Designing a small helical binder for a bacterial DUF86 protein

The helices and loops of this bacterial DUF86 domain-containing protein present a mixture of charged, polar and greasy side chains. A binder has to cover the greasy ones closely while compensating any polar group it takes out of water. All structures here are computed, and each mutation's effect comes from comparing predicted interfaces, with nothing measured.

The target sequence is: MSKHDYRVTLRQIEEYAGRAQEICAGKTLDELVGDWQATLALERALEILGEAVKRLPNDLRNRYTQVEWRAIAGMRDRLIHGYDSIKHEILWNAVHEQLPTLQVTIQQMLDDLESDDTR

The starting binder is: DEEREEAEEIVRRIIKRNDPKSALTNVYFEGDPEILKVAFDLFAKKAKEKNEAFKEFFKEYSEEELRELLGLD

Folding the sequences together gives this model.
Amino acid sequence: MSKHDYRVTLRQIEEYAGRAQEICAGKTLDELVGDWQATLALERALEILGEAVKRLPNDLRNRYTQVEWRAIAGMRDRLIHGYDSIKHEILWNAVHEQLPTLQVTIQQMLDDLESDDTR
Amino acid sequence: DEEREEAEEIVRRIIKRNDPKSALTNVYFEGDPEILKVAFDLFAKKAKEKNEAFKEFFKEYSEEELRELLGLD
Repeated sequence: MSKHDYRVTLRQIEEYAGRAQEICAGKTLDELVGDWQATLALERALEILGEAVKRLPNDLRNRYTQVEWRAIAGMRDRLIHGYDSIKHEILWNAVHEQLPTLQVTIQQMLDDLESDDTR
Repeated sequence: DEEREEAEEIVRRIIKRNDPKSALTNVYFEGDPEILKVAFDLFAKKAKEKNEAFKEFFKEYSEEELRELLGLD
């Protein structure tokens, strides 16, 4: 995969990480769980995010080890296979504990690609 | 066996890099049953070894609550 091909994927990761955070913004865990529309939207946003992470090449992900890439990709698999048994507290934790580092890292990756392109 | 050893390596890496709550999240999304079992064992072991972060974690979660969260019985 060329560097230009995965810029679209990085932008998608950035977008859906932001949407997941927005869905949770201003809510407690109990408020999120009690809002079935927000819960479904969160699940879908995180599923899309995890799918996008799976499309990134391993060589690229291995250069930014501050992100737990395997867990984020695996989140999609859990959401697909475990709809009725998903633990919403864990999704809440992912949004608050994992996504801030991911977003900073995605911006760094995009910046690094721009530097390579100008050479 | 080989599967358990691989699971232990994964879980120890996750524990080393993350606080216990973040480690729980990462383990949950690995999703593999052996990883989940090993994670429970290692979380409990760290608390018994008087690791302060894991002791604080178990003030919030009982062992039974953790087992339920991970889907273990």

Each trial mutates the parent sequence, meaning the best binder so far, and is judged against it. At the outset the prediction cannot place the binder reliably on the target, so there are no starting contacts to trust.

1. Leu24Met/Asn26Gln puts longer side chains of similar polarity at two positions in the binder's second helix. The pair is expected to make little difference. The binder's placement remains uncertain, and the starting sequence stays as the parent.

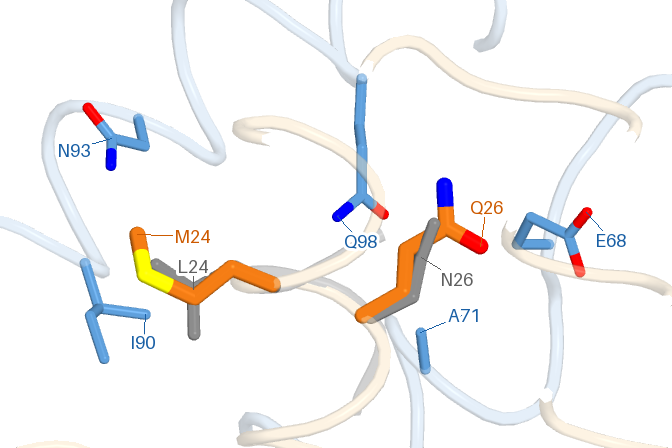
Leu24Met/Asn26Gln near target Glu68, Ala71, Ile90, Asn93 and Gln98, with old side chains in gray, new ones in orange and target residues in blue. Only one of the repeated predictions is pictured each time, with dashes for its possible hydrogen bonds; a bond that most other predictions lack is treated as absent in the text.

2. Leu36Ala trims a leucine with no established target contact in the binder's third helix. The predicted effect is negligible, and with no dependable binding mode we learn little about the position.

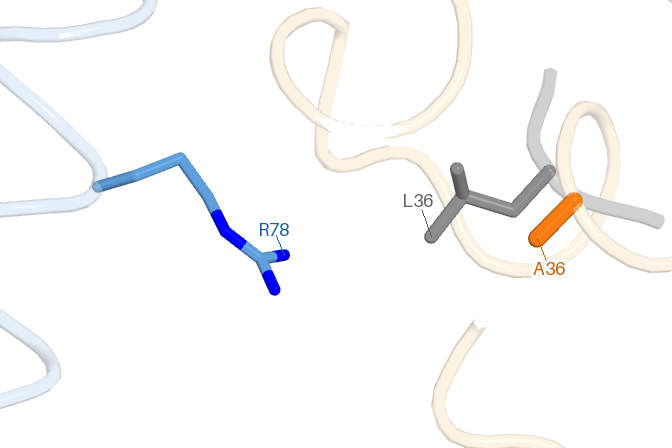
Leu36Ala shown with target Arg78.

3. Asn26Tyr/Phe29Ser adds an aromatic ring at one position of the second helix and removes one about a turn later. Neither original residue has a known partner yet. This combination is expected to hurt. The complex is still ill defined, and the cost cannot be assigned to either mutation.

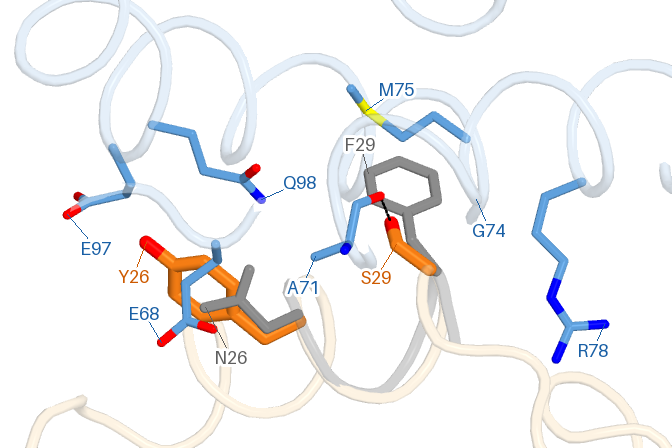
Asn26Tyr/Phe29Ser with target Glu68, Ala71, Gly74, Met75, Arg78 and Gln98.

4. Thr25His swaps a small, branched hydroxyl side chain in the same helix, so far without defined contacts, for an imidazole ring. The change is predicted to hurt. Histidine may be too bulky here, but there is no reliable geometry to check that against.

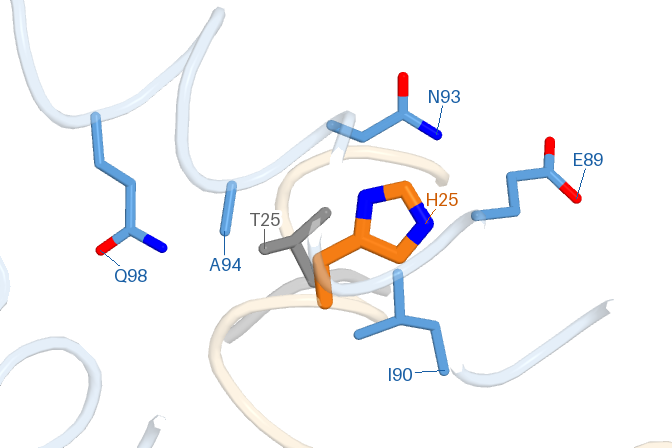
Thr25His with target Glu89, Ile90, Asn93, Ala94 and Gln98.

5. Ser22Thr adds a methyl group near the start of the second helix, at a serine with no assigned partner. We expect essentially no change from it. The binder still finds no definite seat, and the mutation is set aside.

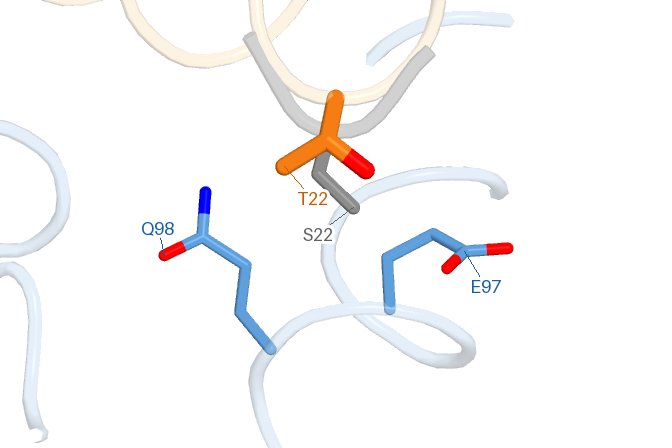
Ser22Thr beside target Glu97 and Gln98.

6. Glu30Ser removes a long acidic side chain, its contacts unknown, from the far end of that helix. The outcome is computed to be about neutral. Shortening it and dropping the charge does not settle the binder onto the target.

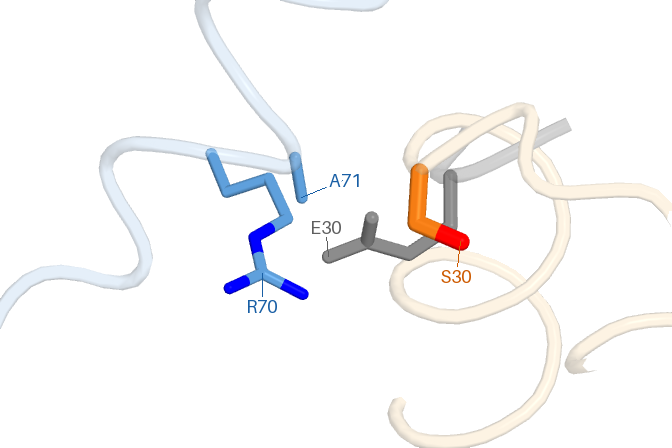
Glu30Ser beside target Arg70 and Ala71.

7. Glu68Asp shortens an acid in the binder's fifth helix, again one with no established contact. The prediction hardly moves, and the arrangement of the two chains remains in doubt.

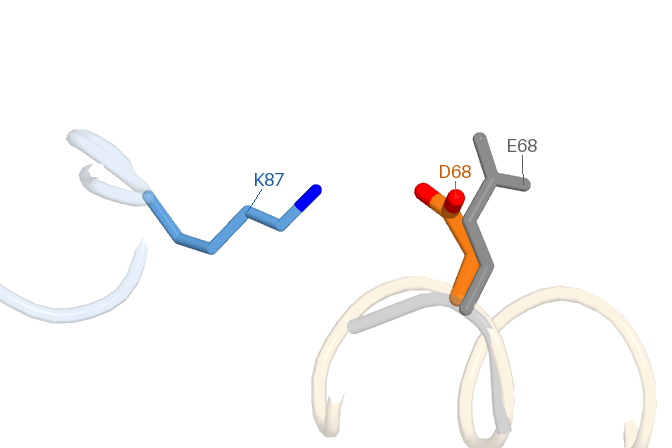
The binder's Glu68Asp mutation with target Lys87.

8. Leu24Trp puts a large indole in place of a second-helix leucine whose partners are still undefined. This is expected to hurt. Since methionine was tolerated here in trial 1, size or rigidity may be the trouble, although no trustworthy complex shows it.

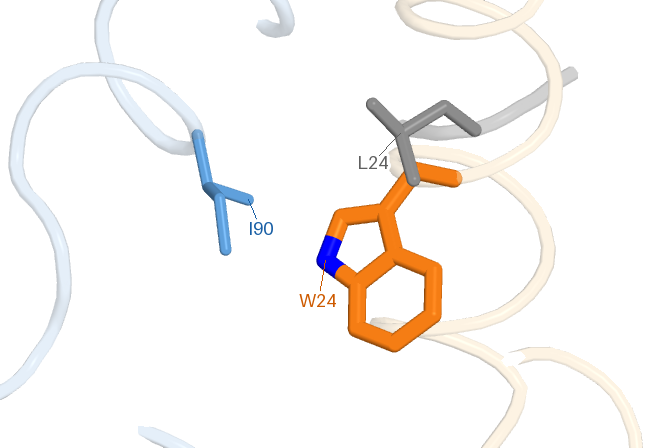
Leu24Trp with target Ile90.

9. Asn18Tyr/Ser22Thr combines an aromatic residue in the loop before the second helix with the threonine tried earlier. Neither old side chain has a known contact. Together they are expected to help, and the binder now takes up a defined position. Tyr18 lies against target Glu68 and hydrogen bonds to it, while Thr22 only grazes target Glu97 and Gln98. Ser22Thr did little alone, so tyrosine is the likelier source of the gain, though it is never tested without the threonine. Its ring can cover the glutamate's methylenes while its hydroxyl offers a polar partner. Both mutations enter the parent sequence.

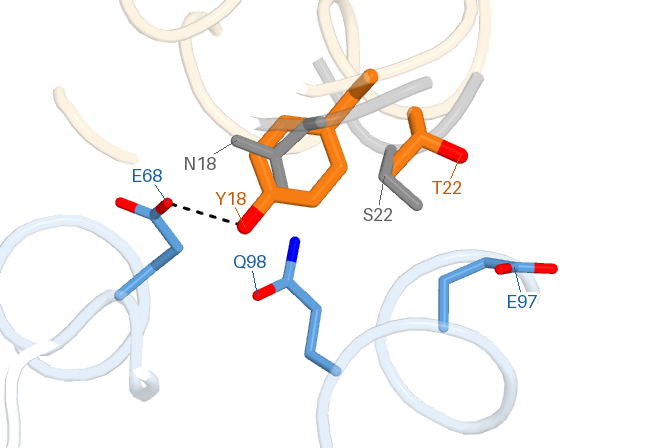
Asn18Tyr/Ser22Thr with target Glu68, Glu97 and Gln98.

10. Asn26Lys replaces an asparagine that now rests against target Glu68 and Ala71 and hydrogen bonds to target Gln98. Despite the nearby acid, lysine is expected to hurt. The binder's position becomes uncertain again. A neutral amide probably suits this spot better than a long charged chain, which also fits the tolerance of glutamine in trial 1.

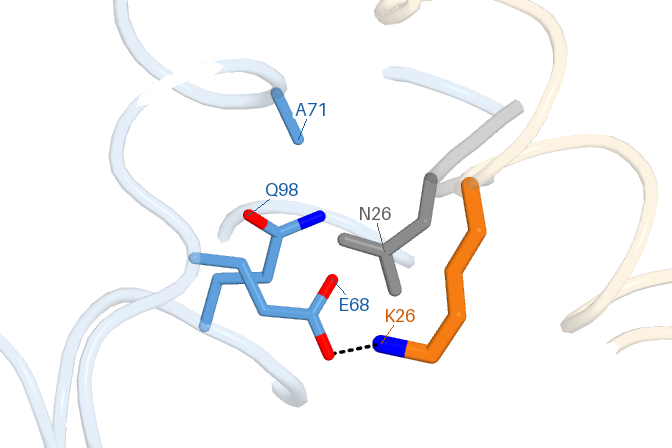
Asn26Lys with target Glu68, Ala71 and Gln98.

11. Lys21Met replaces a lysine at the start of the second helix that forms a salt bridge with target Glu89. The mutation is predicted to help a great deal. Met21 lies against both Glu89 and Ile90 of the target. Elsewhere, binder Leu24 gains contact with target Ile86, and binder Tyr28 and Phe29 reach target Ile80, while binder Tyr61 loses its hydrogen bond to Glu89. An exposed salt bridge is often worth little, and an uncharged chain of similar length seems to let the helix settle onto the isoleucines. Met21 is carried forward.

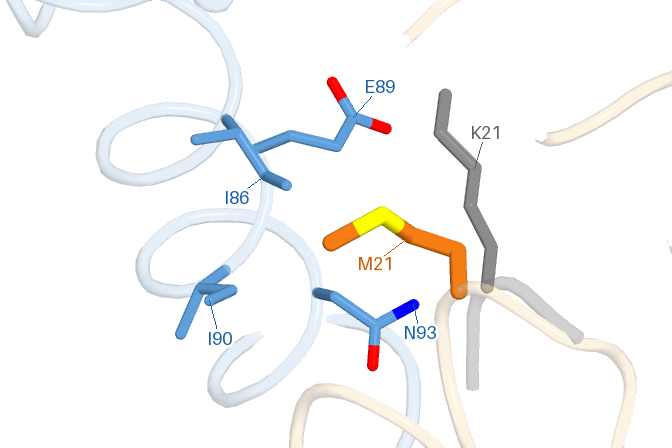
Lys21Met with target Ile86, Glu89, Ile90 and Asn93.

12. Leu24Ile/Leu36Asp alters one leucine that sits against target Ile86 and Ile90 and another that just brushes target Arg78. We expect this pair to hurt badly, and no reliable complex survives. Branching close to the backbone could spoil the fit at position 24, or a charge at position 36 could destabilize the binder's fold. The trial cannot separate these possibilities.

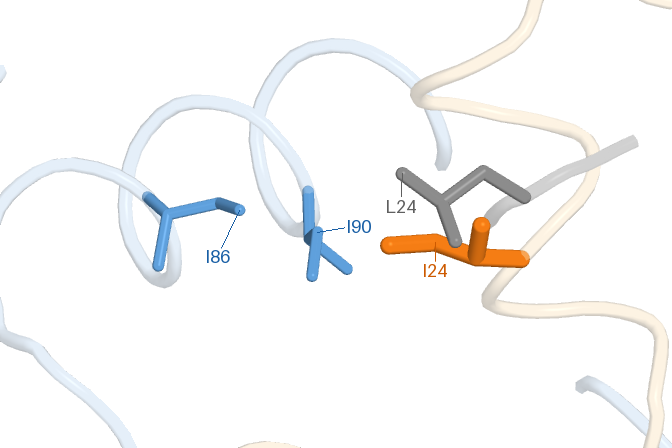
Leu24Ile with target Ile86 and Ile90.

13. Tyr28Phe removes the hydroxyl from a second-helix tyrosine that touches target Arg78, Ile80 and Ile90. The tyrosine also hydrogen bonds to the backbone of target Leu79 and makes a backbone hydrogen bond with Arg78. The substitution is expected to hurt. Phe28 keeps its interactions with Arg78 and Ile90 but loses Leu79 and Ile80. Binder Phe29 shifts from target Ile80 to Leu79, and binder Tyr61 gives up contact with target Ser85 as it regains the bond to Glu89. The hydroxyl probably fastens the ring to this target loop by satisfying an exposed backbone group.

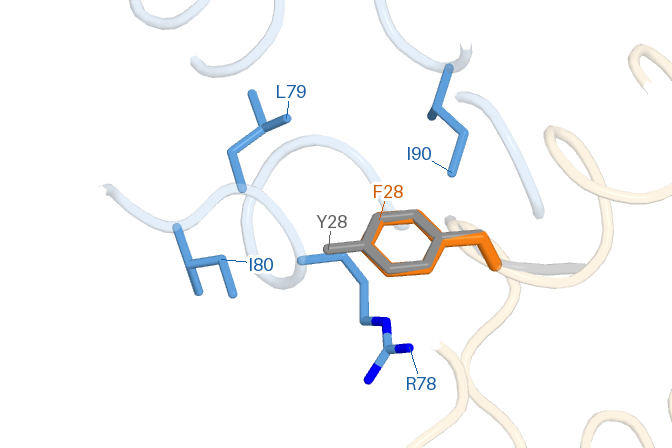
Tyr28Phe with target Arg78, Leu79, Ile80 and Ile90.

14. Glu30Met replaces a glutamate that lies along target Arg70 and forms a salt bridge with it. Methionine is expected to help. It stays against Arg70 and also reaches target Ala71, and binder Tyr61 recovers its hydrogen bond to target Glu89. Added nonpolar contact is the likely benefit, since serine also removed the charge and gained nothing, albeit in the poorly placed starting binder. Met30 joins the parent sequence.

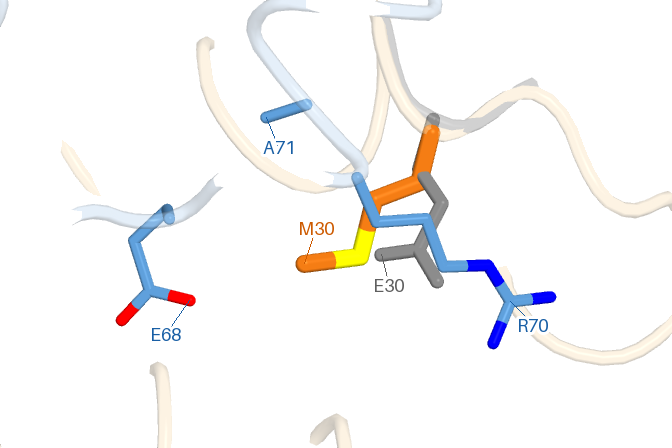
Glu30Met with target Glu68, Arg70 and Ala71.

15. Tyr28Met/Tyr61Lys exchanges two tyrosines. Tyr28 holds the target's Arg78 to Ile80 loop and touches Ile90, while Tyr61, in a binder loop, meets target Ile86 and hydrogen bonds to Glu89. The double mutation is predicted to hurt severely, leaving the binder without a credible position. Methionine lacks the hydroxyl that seemed to matter in trial 13, and the ring as well, but losing Tyr61 may share the blame.

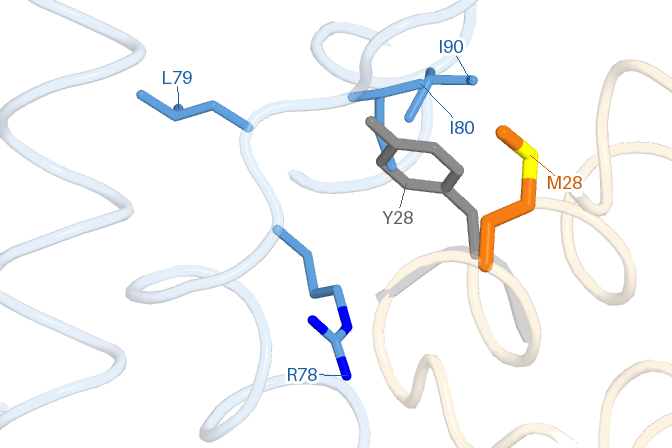
Tyr28Met with target Arg78, Leu79, Ile80 and Ile90.

16. Leu24Asn/Phe29Pro replaces a leucine touching target Ile86 and a phenylalanine nestled among target Ala71, Gly74, Met75, Arg78 and Ile90. These changes are expected to hurt greatly, and the docking again becomes unreliable. Asparagine brings a polar group to a greasy surface, while proline removes the ring and may distort the helix. Either could account for the loss.

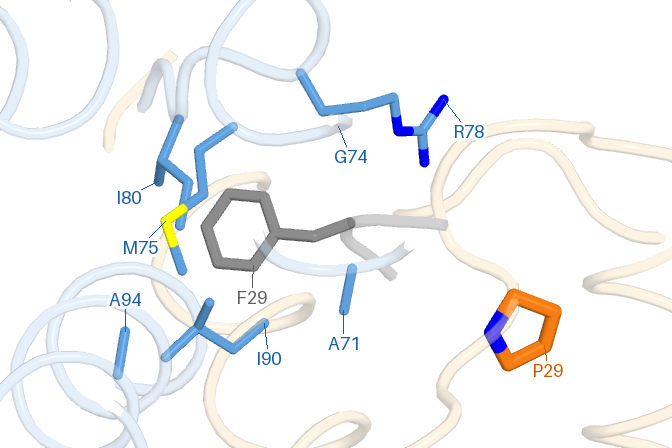
Phe29Pro laid onto the parent's modelled position, with target Ala71, Gly74, Met75, Arg78 and Ile90.

The best design is the one from trial 14, carrying Asn18Tyr/Lys21Met/Ser22Thr/Glu30Met. Its predicted interface is well defined and far better than that of the starting binder.

Its sequence is: DEEREEAEEIVRRIIKRYDPMTALTNVYFMGDPEILKVAFDLFAKKAKEKNEAFKEFFKEYSEEELRELLGLD

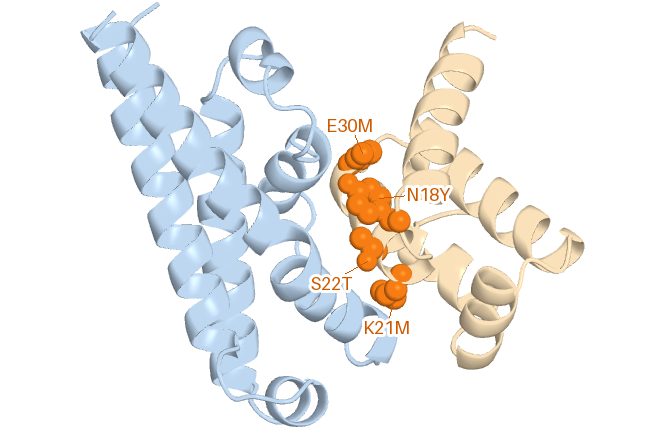
The final complex, with the target in pale blue, the binder in pale orange and side chains that differ from the start as orange spheres.

For this target, the predictions favor a binder whose second helix covers the nonpolar surface, with hydrogen bonds around it. Binder Met21 and Leu24, joined by Tyr61 and Leu69, cover target Ile86 and Ile90. Phe29 sits over target Gly74 and Met75, Met30 lies against target Arg70 and Ala71, and Tyr28 offers both ring and hydroxyl to the Arg78 to Ile80 loop. On the polar side, binder Tyr18, Arg13 and Arg17 engage target Glu68, Thr22 and Thr25 hydrogen bond to target Asn93, Asn26 bonds to target Gln98, and Asp32 pairs with target Arg70. Several of these residues, including both arginines, Asp32 and Leu69, were never varied.

At positions 21 and 30 the predictions prefer methionine to the original charged residue, even at the cost of a salt bridge. They argue against tryptophan at 24, histidine at 25, lysine at 26 and removing the hydroxyl at 28. Less certainly, because the evidence comes from double mutations, they favor keeping Leu24, Phe29, Leu36 and Tyr61 over polar, charged or helix-breaking replacements.